# Substitutions in a nanobody against competence protein EA

The target is competence protein EA from Zymobacter palmae.

Target sequence: MPMPRPIIALLLLLSFTLSAEAETPCAPSDTPTEQRVIDANHASADDLQTLKGLGPRKAAAIVAERQQHGTFIDARDLTRVKGIGQRLADALGQRLSFHRP

Starting nanobody, numbered sequentially along the chain: EVQLVESGGGLVQPGGSLRLSCAASGVTGEIDKMGWFRQAPGKGREFVATHLVLEYGGRTNYADSVKGRFTISRDNAGNSVYLQMNSLRAEDTAVYYCLFLILDPRRPGILYRYWGQGTQVTVSS

Predicted starting complex, target first:
């Protein structure tokens, strides 16, 4: 009662296909820094300046602008802040959220 | 630690339907929003749908390419989000990723974005 050899070949093919599917596209990093999203309308100036392109002056200007002229609706609305142009606002938009009061 | 587990992907013919599920465990902060993104071979990750939780009474938003065909929903009793995909097309072939945006309970204005591992959807004859 010998087992047929086709079963062994089928098992090897299944193993090969499973290994090939292990090459799925890489998910985004799970590190806390890369996962962090900062709410431009509620975060402190200290937390805002952790973002690339935001130093102490720009972070303080964001807080001042939202206090004086209202919260930001989206990343484009950040251009109201002195020193934040469209290119910087677009780059920051991936790391920001804009919650209402 | 927050973990997201996607399921429901597979092979389907054009015009068919699939329902994707994503369950979150280890959630300790409030959930701000949930969503689905997809990535086709050789393309960047593309927005599909979001479900707001804390704001706008739970508003949903969709990419133009899926409006009228896809429906995002969530389970109020649990930390799960779903994507009902109808009238599927070859262009919908992609790895689908769920996303949760969760508030840090200790720090105002800080949130964390969590991604699932992805589930493959293939639409082919």
């Amino acid at each position: 009662m010998p087992m047929p050899r086709p079963i062994i070949a089928l098992l090897l093919l299944l193993s090969f296909t499973l290994s090939a599917e292990a090459e799925t596209p890489c998910a985004p990093s799970d590190t806390p820094t890369e996962q962090r999203v900062i709410d431009a309308n509620h975060a402190s100036a200290d937390d805002l300046q952790t973002l690339k392109g935001l130093g102490p002056r720009k972070a303080a200007a964001i807080v001042a602008e939202r206090q004086q002229h209202g919260t930001f609706i989206d990343a484009r609305d950040l251009t109201r802040v002195k020193g934040i142009g469209q290119r910087l606002a677009d780059a920051l938009g991936q790391r920001l959220s804009f919650h209402r009061p | 630690e927050v973990q997201l587990v996607e399921s429901g992907g597979g092979l389907v013919q054009p015009g068919g339907s699939l329902r994707l599920s994503c369950a979150a465990s280890g959630v300790t902060g409030e959930i701000d929003k949930m969503g689905w993104f997809r990535q086709a071979p050789g393309k960047g990750r593309e927005f599909v749908a979001t479900h707001l939780v804390l704001e706008y009474g739970g508003r949903t938003n969709y990419a133009d390419s899926v409006k009228g065909r896809f429906t995002i929903s969530r389970d109020n009793a649990g930390n799960s989000v779903y994507l009902q995909m109808n009238s599927l097309r070859a262009e919908d072939t992609a790895v689908y990723y769920c996303l949760f945006l969760i508030l840090d309970p200790r720090r105002p204005g800080i949130l964390y974005r969590y991604w699932g591992q992805g589930t493959q959807v293939t639409v082919s004859s």

Every structure and every change in binding described here is a computed prediction, not a measurement.

## L to V at position 101, R to H at position 113

What's the likely effect of shortening these two CDR3 side chains?

Result: Likely a large loss in binding. In the parent sequence, both residues rest against target V37, and R113 also hydrogen-bonds to the backbones of target Q35 and Q94. The mutant has no reliable placement, so its contacts cannot tell us which substitution is responsible.

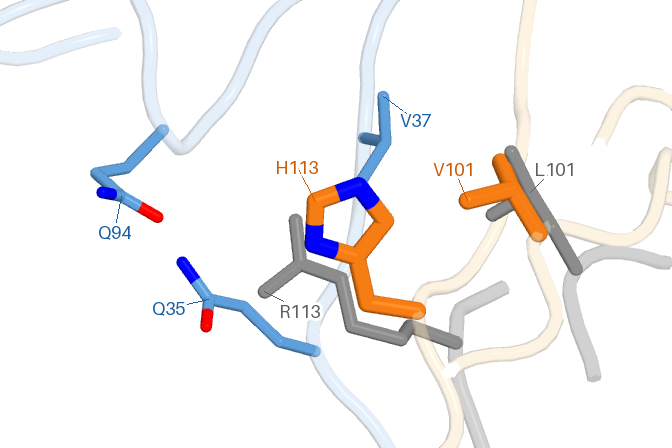
R to H at position 113 and L to V at position 101 near target Q35, V37 and Q94, with old side chains gray, new ones orange and target residues blue. Throughout, dashed lines are the polar contacts of just the one model drawn; the text counts only contacts that most of the models share.

## L to H at position 111, Y to D at position 112

Is binding gained or reduced with this more polar CDR3 pair?

Result: Reduced, and sharply, in the prediction. Binder L111 pairs its backbone with target V37 and touches both V37 and H99, while Y112 lies against target R36. No dependable complex emerges, perhaps because polar replacements cover these surfaces poorly.

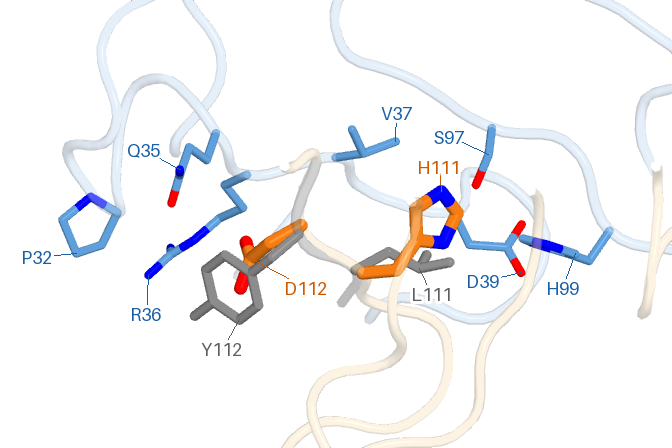
L to H at position 111 and Y to D at position 112, overlaid on the parent's pose near target R36, V37 and H99.

## G to Q at position 109, Y to F at position 112

Should this pair of CDR3 substitutions be avoided?

Result: Yes, predicted binding drops steeply. Binder G109 makes a backbone hydrogen bond with target D39, and glutamine may crowd that close approach. Phenylalanine only removes a hydroxyl from the ring beside target R36. The mutant's position is too uncertain to check either effect.

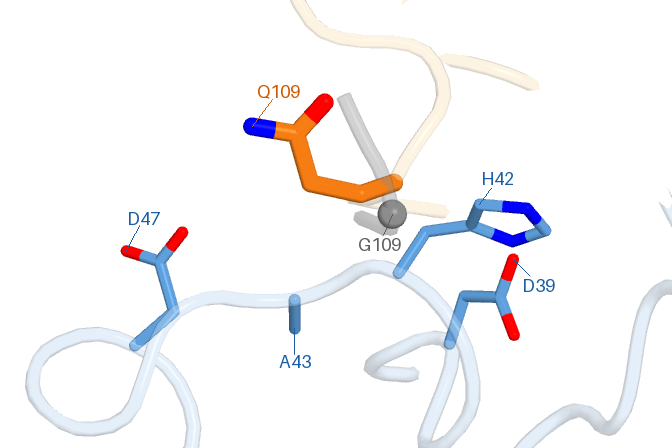
G to Q at position 109, beside target D39, H42, A43 and D47.

## D to Y at position 32, L to W at position 111

How do these aromatics in CDR1 and CDR3 alter the interaction?

Result: The predicted interaction is greatly diminished. Binder D32 hydrogen-bonds to target H99, which L111 also touches. Two large rings may overfill this space, though the mutant gives no trustworthy structure to show it.

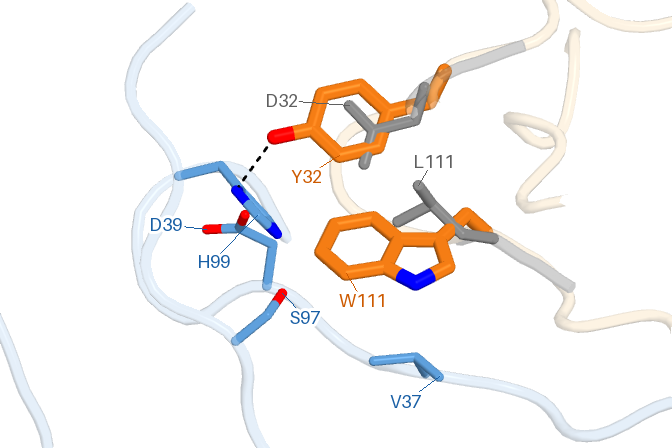
L to W at position 111 and D to Y at position 32, around target V37, D39, S97 and H99.

## R to M at position 107, G to V at position 109

Suppose someone swapped these into CDR3. Would that be an upgrade?

Result: No, a major predicted downgrade, with no settled binding arrangement. Binder R107 forms a salt bridge with target D47, although it also sits near the like-charged target R36. Methionine cannot keep that bridge, and branched valine may hinder the backbone bond to target D39.

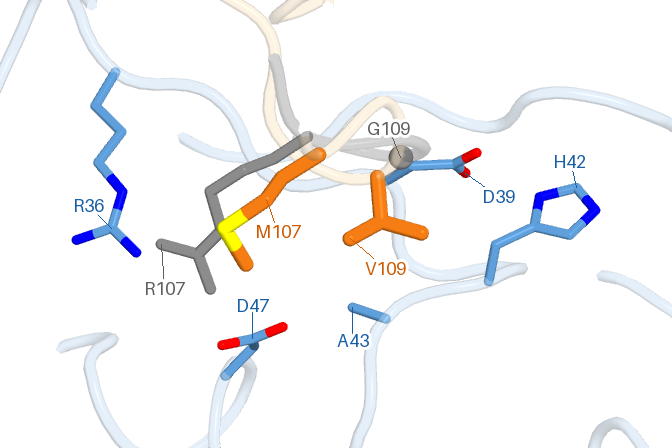
G to V at position 109 and R to M at position 107, near target R36, D39 and D47.

## E to D at position 55, Y to F at position 112

Does this conservative mutant in CDR2 and CDR3 retain, exceed or fall short of the parent's binding?

Result: It is predicted to fall short. Binder E55 touches target H99 and hydrogen-bonds to the backbone of target R100, whereas the shorter aspartate hardly reaches either. The binder shifts, and its framework W115 leaves target P28. F112 still meets target R36, which suggests that glutamine at 109 was the greater problem earlier.

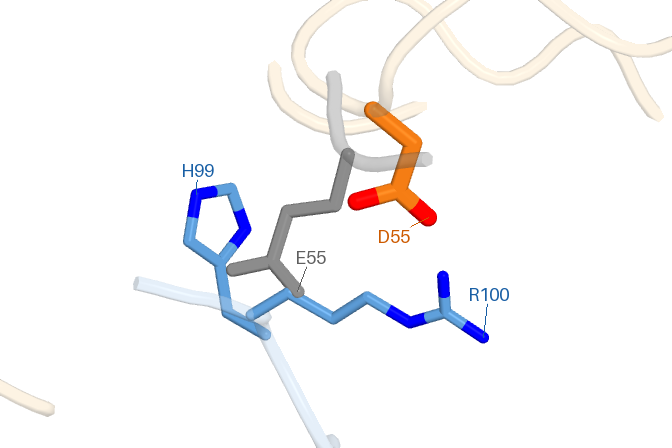
E to D at position 55, beside target H99 and R100.

## G to L at position 109, L to Y at position 111

What's the likely effect of enlarging both CDR3 residues?

Result: Likely a severe loss in binding. The parent's backbone bonds to target D39 and V37 at these positions. Extra bulk could force the chains apart, and the mutant finds no convincing fit.

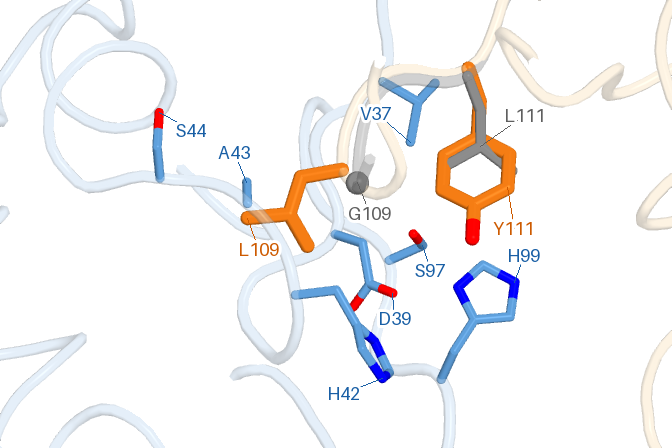
L to Y at position 111 and G to L at position 109, overlaid on the parent's pose near target V37, D39 and H99.

## G to M at position 109, L to K at position 111

Is binding gained or reduced with these flexible CDR3 side chains?

Result: Greatly reduced, by prediction, and the complex is unresolved. Lysine brings a charge to where leucine covered target V37. Every replacement of binder G109 has accompanied a large loss, suggesting little room beside target D39, although none comes alone.

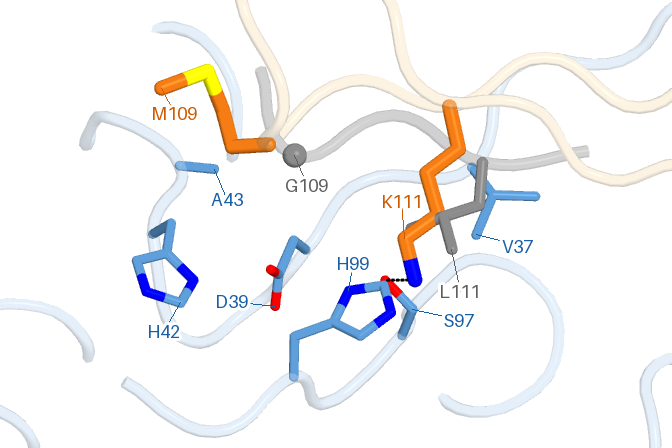
L to K at position 111 and G to M at position 109, near target V37, D39 and H99.

## I to V at position 110, L to D at position 111

Should these neighbouring CDR3 substitutions be avoided?

Result: Yes, modelled binding drops. Binder I110 touches target R36, I38 and D47, and valine loses I38. D111 keeps the backbone bond to target V37 and adds hydrogen bonds to target S97 and H99, while the binder shifts and W115 loses target P28. The new bonds may not repay the lost hydrophobic contact and the cost of stripping water from aspartate.

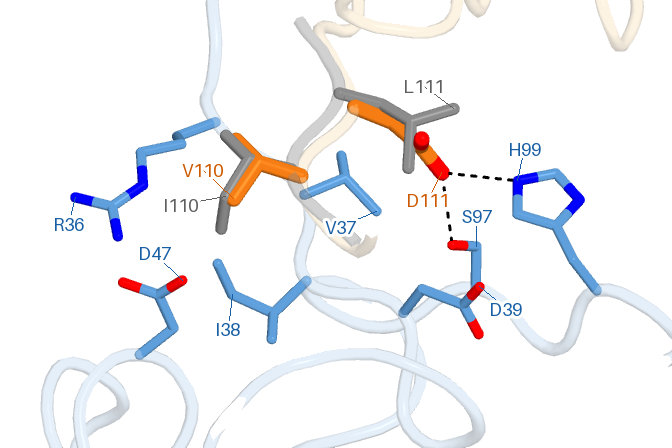
L to D at position 111 and I to V at position 110, among target R36, V37, I38, S97 and H99.

## E to L at position 55, Y to D at position 56

How do these CDR2 substitutions alter the interaction?

Result: The modelled interaction is diminished. As the binder shifts, L55 touches target R100 but lacks glutamate's backbone hydrogen bond and its contact with target H99. Binder Y56 lay against target R100, whereas D56 makes no lasting contact despite its complementary charge.

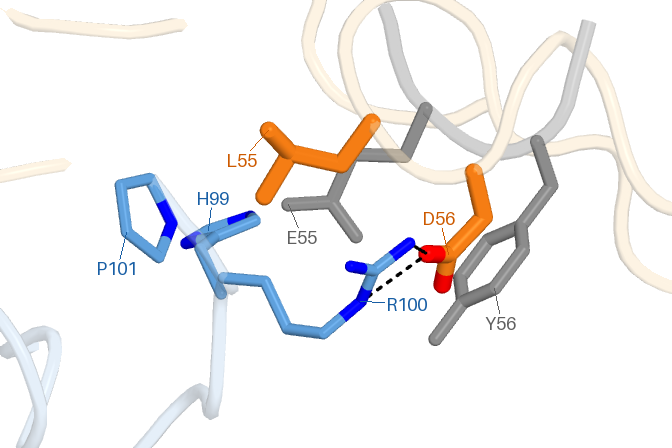
E to L at position 55 and Y to D at position 56, near target H99, R100 and P101.

## L to W at position 101, L to D at position 111

Suppose someone replaced both CDR3 leucines this way. Would binding improve?

Result: No, a large downgrade is predicted. Both leucines cover target V37, and the mutant cannot be placed reliably. Since D111 allowed a defined complex before, tryptophan at 101, or the loss of both leucines together, is the likelier cause.

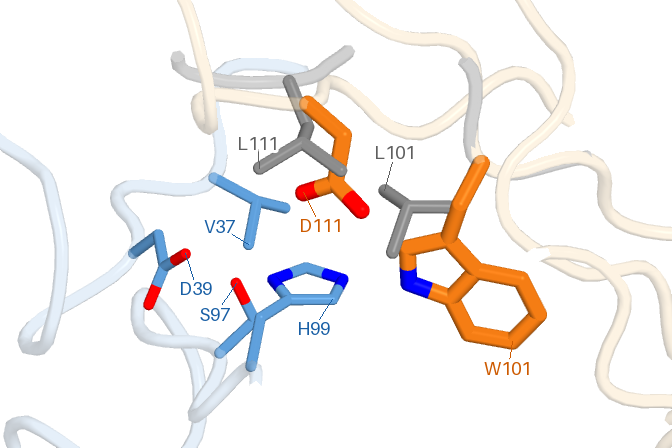
L to D at position 111 and L to W at position 101, overlaid on the parent's pose near target V37 and H99.

## D to A at position 32, V to P at position 53

Does this CDR1 and CDR2 mutant retain, exceed or fall short of the parent's binding?

Result: It falls short in the prediction. A32 still touches target H99 but cannot supply aspartate's hydrogen bond. Neither residue at binder position 53 steadily contacts the target, but proline may reshape the loop: the binder moves, and its E55 loses target H99 and R100.

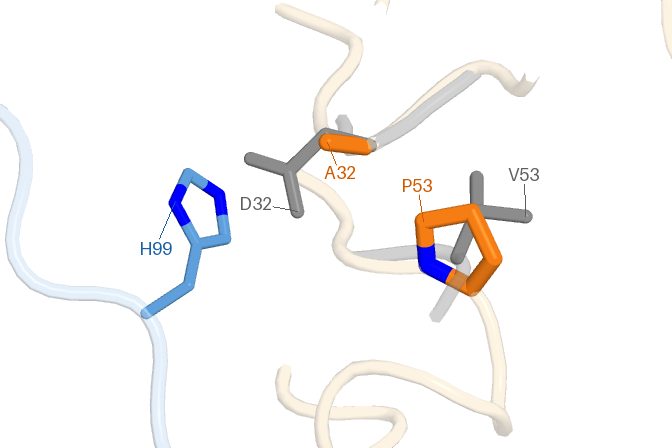
D to A at position 32 and V to P at position 53 near target H99, with the old binder overlaid on the new pose.

## D to E at position 32, K to Q at position 33

What's the likely effect of these CDR1 substitutions?

Result: Likely a loss in binding. E32 keeps the hydrogen bond to target H99, and binder position 33 has no stable contact before or after. The binder shifts, losing target P28 but gaining contacts with target E34 and Q35. These contacts do not clearly explain the loss.

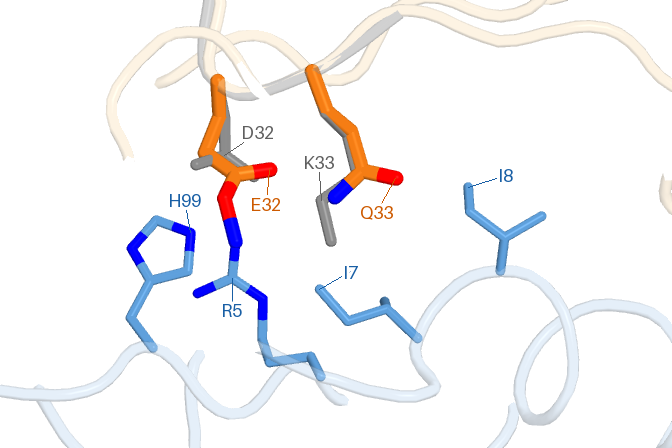
D to E at position 32 and K to Q at position 33, with target R5, I7, I8 and H99 and the old binder overlaid on the new pose.

## R to E at position 107, Y to L at position 114

Is binding gained or reduced with this CDR3 pair?

Result: Reduced, according to the model. Reversing the charge removes the salt bridge to target D47, and E107 only grazes target R36. L114 reaches target E34, which tyrosine did not steadily do, but the shifted binder loses its E55 contact with target H99 and its W115 contact with target P28.

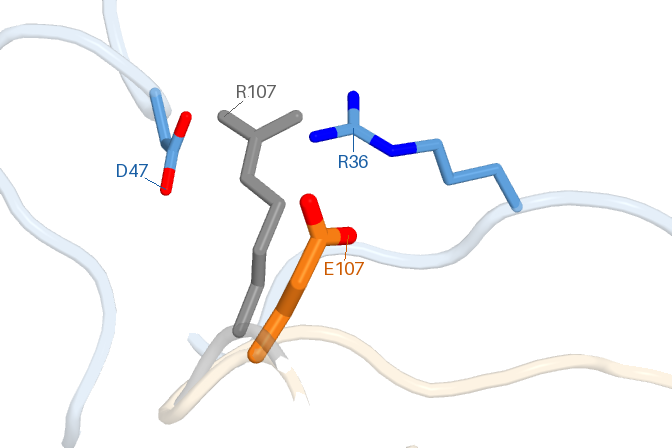
R to E at position 107, near target R36 and D47.

## P to T at position 108, Y to W at position 112

Should this CDR3 combination be avoided?

Result: No, it boosts predicted binding, and this mutant becomes the parent sequence. W112 keeps tyrosine's contact with target R36 and extends to Q35, plausibly because its ring system is broader. T108, like proline, only brushes target H42, A43 and D47. The visible gain is at 112, but threonine could also help by freeing the backbone.

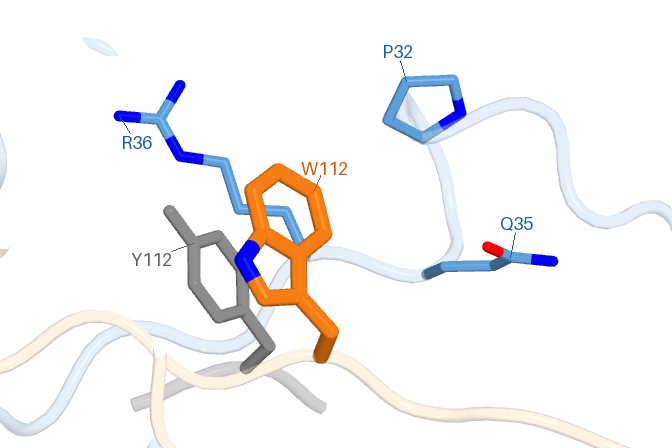
Y to W at position 112, beside target P32, Q35 and R36.

## D to S at position 32, R to S at position 113

How do these serines in CDR1 and CDR3 alter the interaction?

Result: The predicted interaction is greatly enhanced, and both serines join the parent sequence. S32 preserves the hydrogen bond to target H99. S113 gives up arginine's contacts with target V37 and Q94, but keeps the backbone pairing with target Q35 and adds a hydrogen bond to that backbone.

The binder also shifts: its L54 pairs backbones with target R100, and its E55 meets target S97 and F98. Smaller side chains may permit this fit, though neither serine can be credited alone.

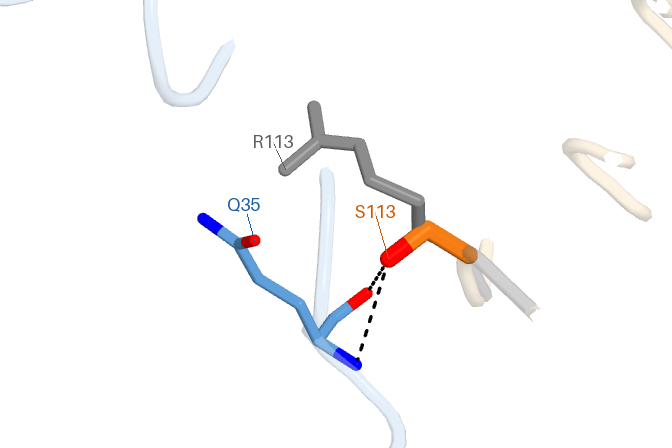
R to S at position 113 beside target Q35, with the old binder overlaid on the new pose.

## R to I at position 59, R to W at position 107

Suppose someone replaced these CDR2 and CDR3 arginines. Would that be an upgrade?

Result: No, a steep predicted downgrade, with no credible complex. Isoleucine removes a positive charge near target R100, which might seem helpful, but tryptophan cannot form the salt bridge to target D47. All three mutants that replace binder R107 fare worse, consistent with that bridge mattering.

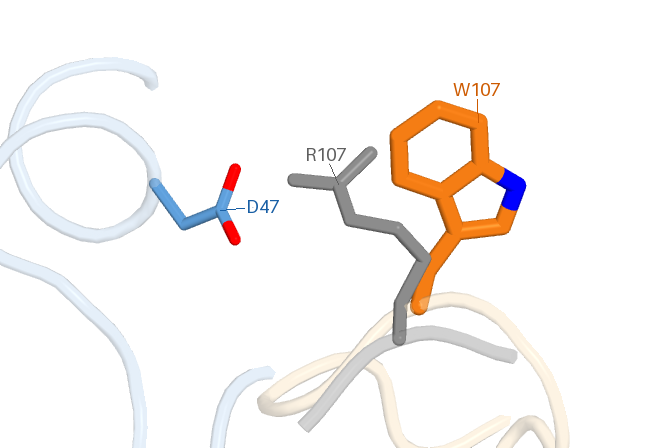
R to W at position 107, overlaid on the parent's pose near target D47.

## Y to G at position 56, Y to K at position 114

Does this CDR2 and CDR3 mutant retain, exceed or fall short of the parent's binding?

Result: It is predicted to fall far short and has no well-defined placement. In the current parent, Y56 nestles among target T71, F72, I73, F98, H99 and R100, hydrogen-bonding to T71 and pairing backbones with F98. Glycine would empty that site. Lysine might suit target E34, which binder Y114 now touches, but no benefit is evident.

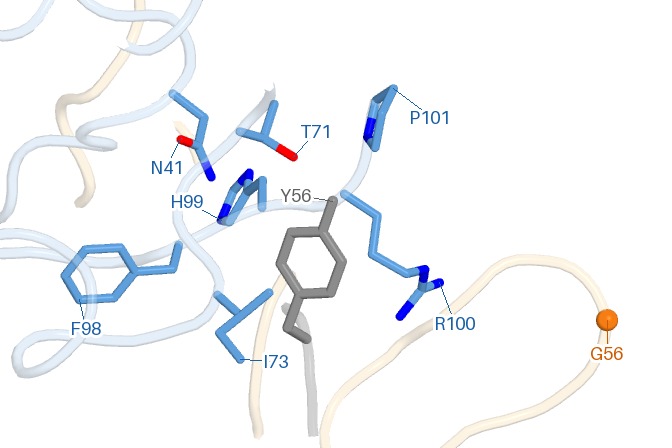
Y to G at position 56, overlaid on the parent's pose among target T71, I73, F98, H99 and R100.

## What this target wants from a binder

The best design carries S32, T108, W112 and S113. It is predicted to bind far better than the starting nanobody, with a confidently modelled interface.

Final sequence: EVQLVESGGGLVQPGGSLRLSCAASGVTGEISKMGWFRQAPGKGREFVATHLVLEYGGRTNYADSVKGRFTISRDNAGNSVYLQMNSLRAEDTAVYYCLFLILDPRRTGILWSYWGQGTQVTVSS

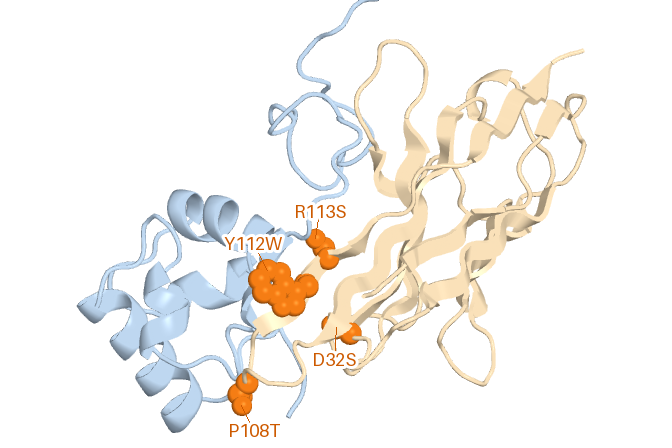
The final complex, with the target pale blue, the binder pale orange and side chains that differ from the start as orange spheres.

The predictions favor a CDR3 that pairs its backbone with target Q35, V37 and D39 through binder positions 113, 111 and 109. Along it they favor glycine at 109, isoleucine at 110 against target I38, leucines at 101 and 111 over target V37, a broad aromatic at 112 against target Q35 and R36, and a small hydrogen-bonding residue at 113. Arginine at 107 supplies the charge partner for target D47.

Around target H99, they favor a small polar residue at binder position 32, glutamate at 55 and tyrosine at 56, with the CDR2 backbone bonding to target F98 and R100.

They disfavor any added bulk at binder position 109, charged or aromatic residues at 111, loss of the positive charge at 107 and loss of the ring at 56. Because every mutant carries two substitutions, each preference for a single position remains an inference.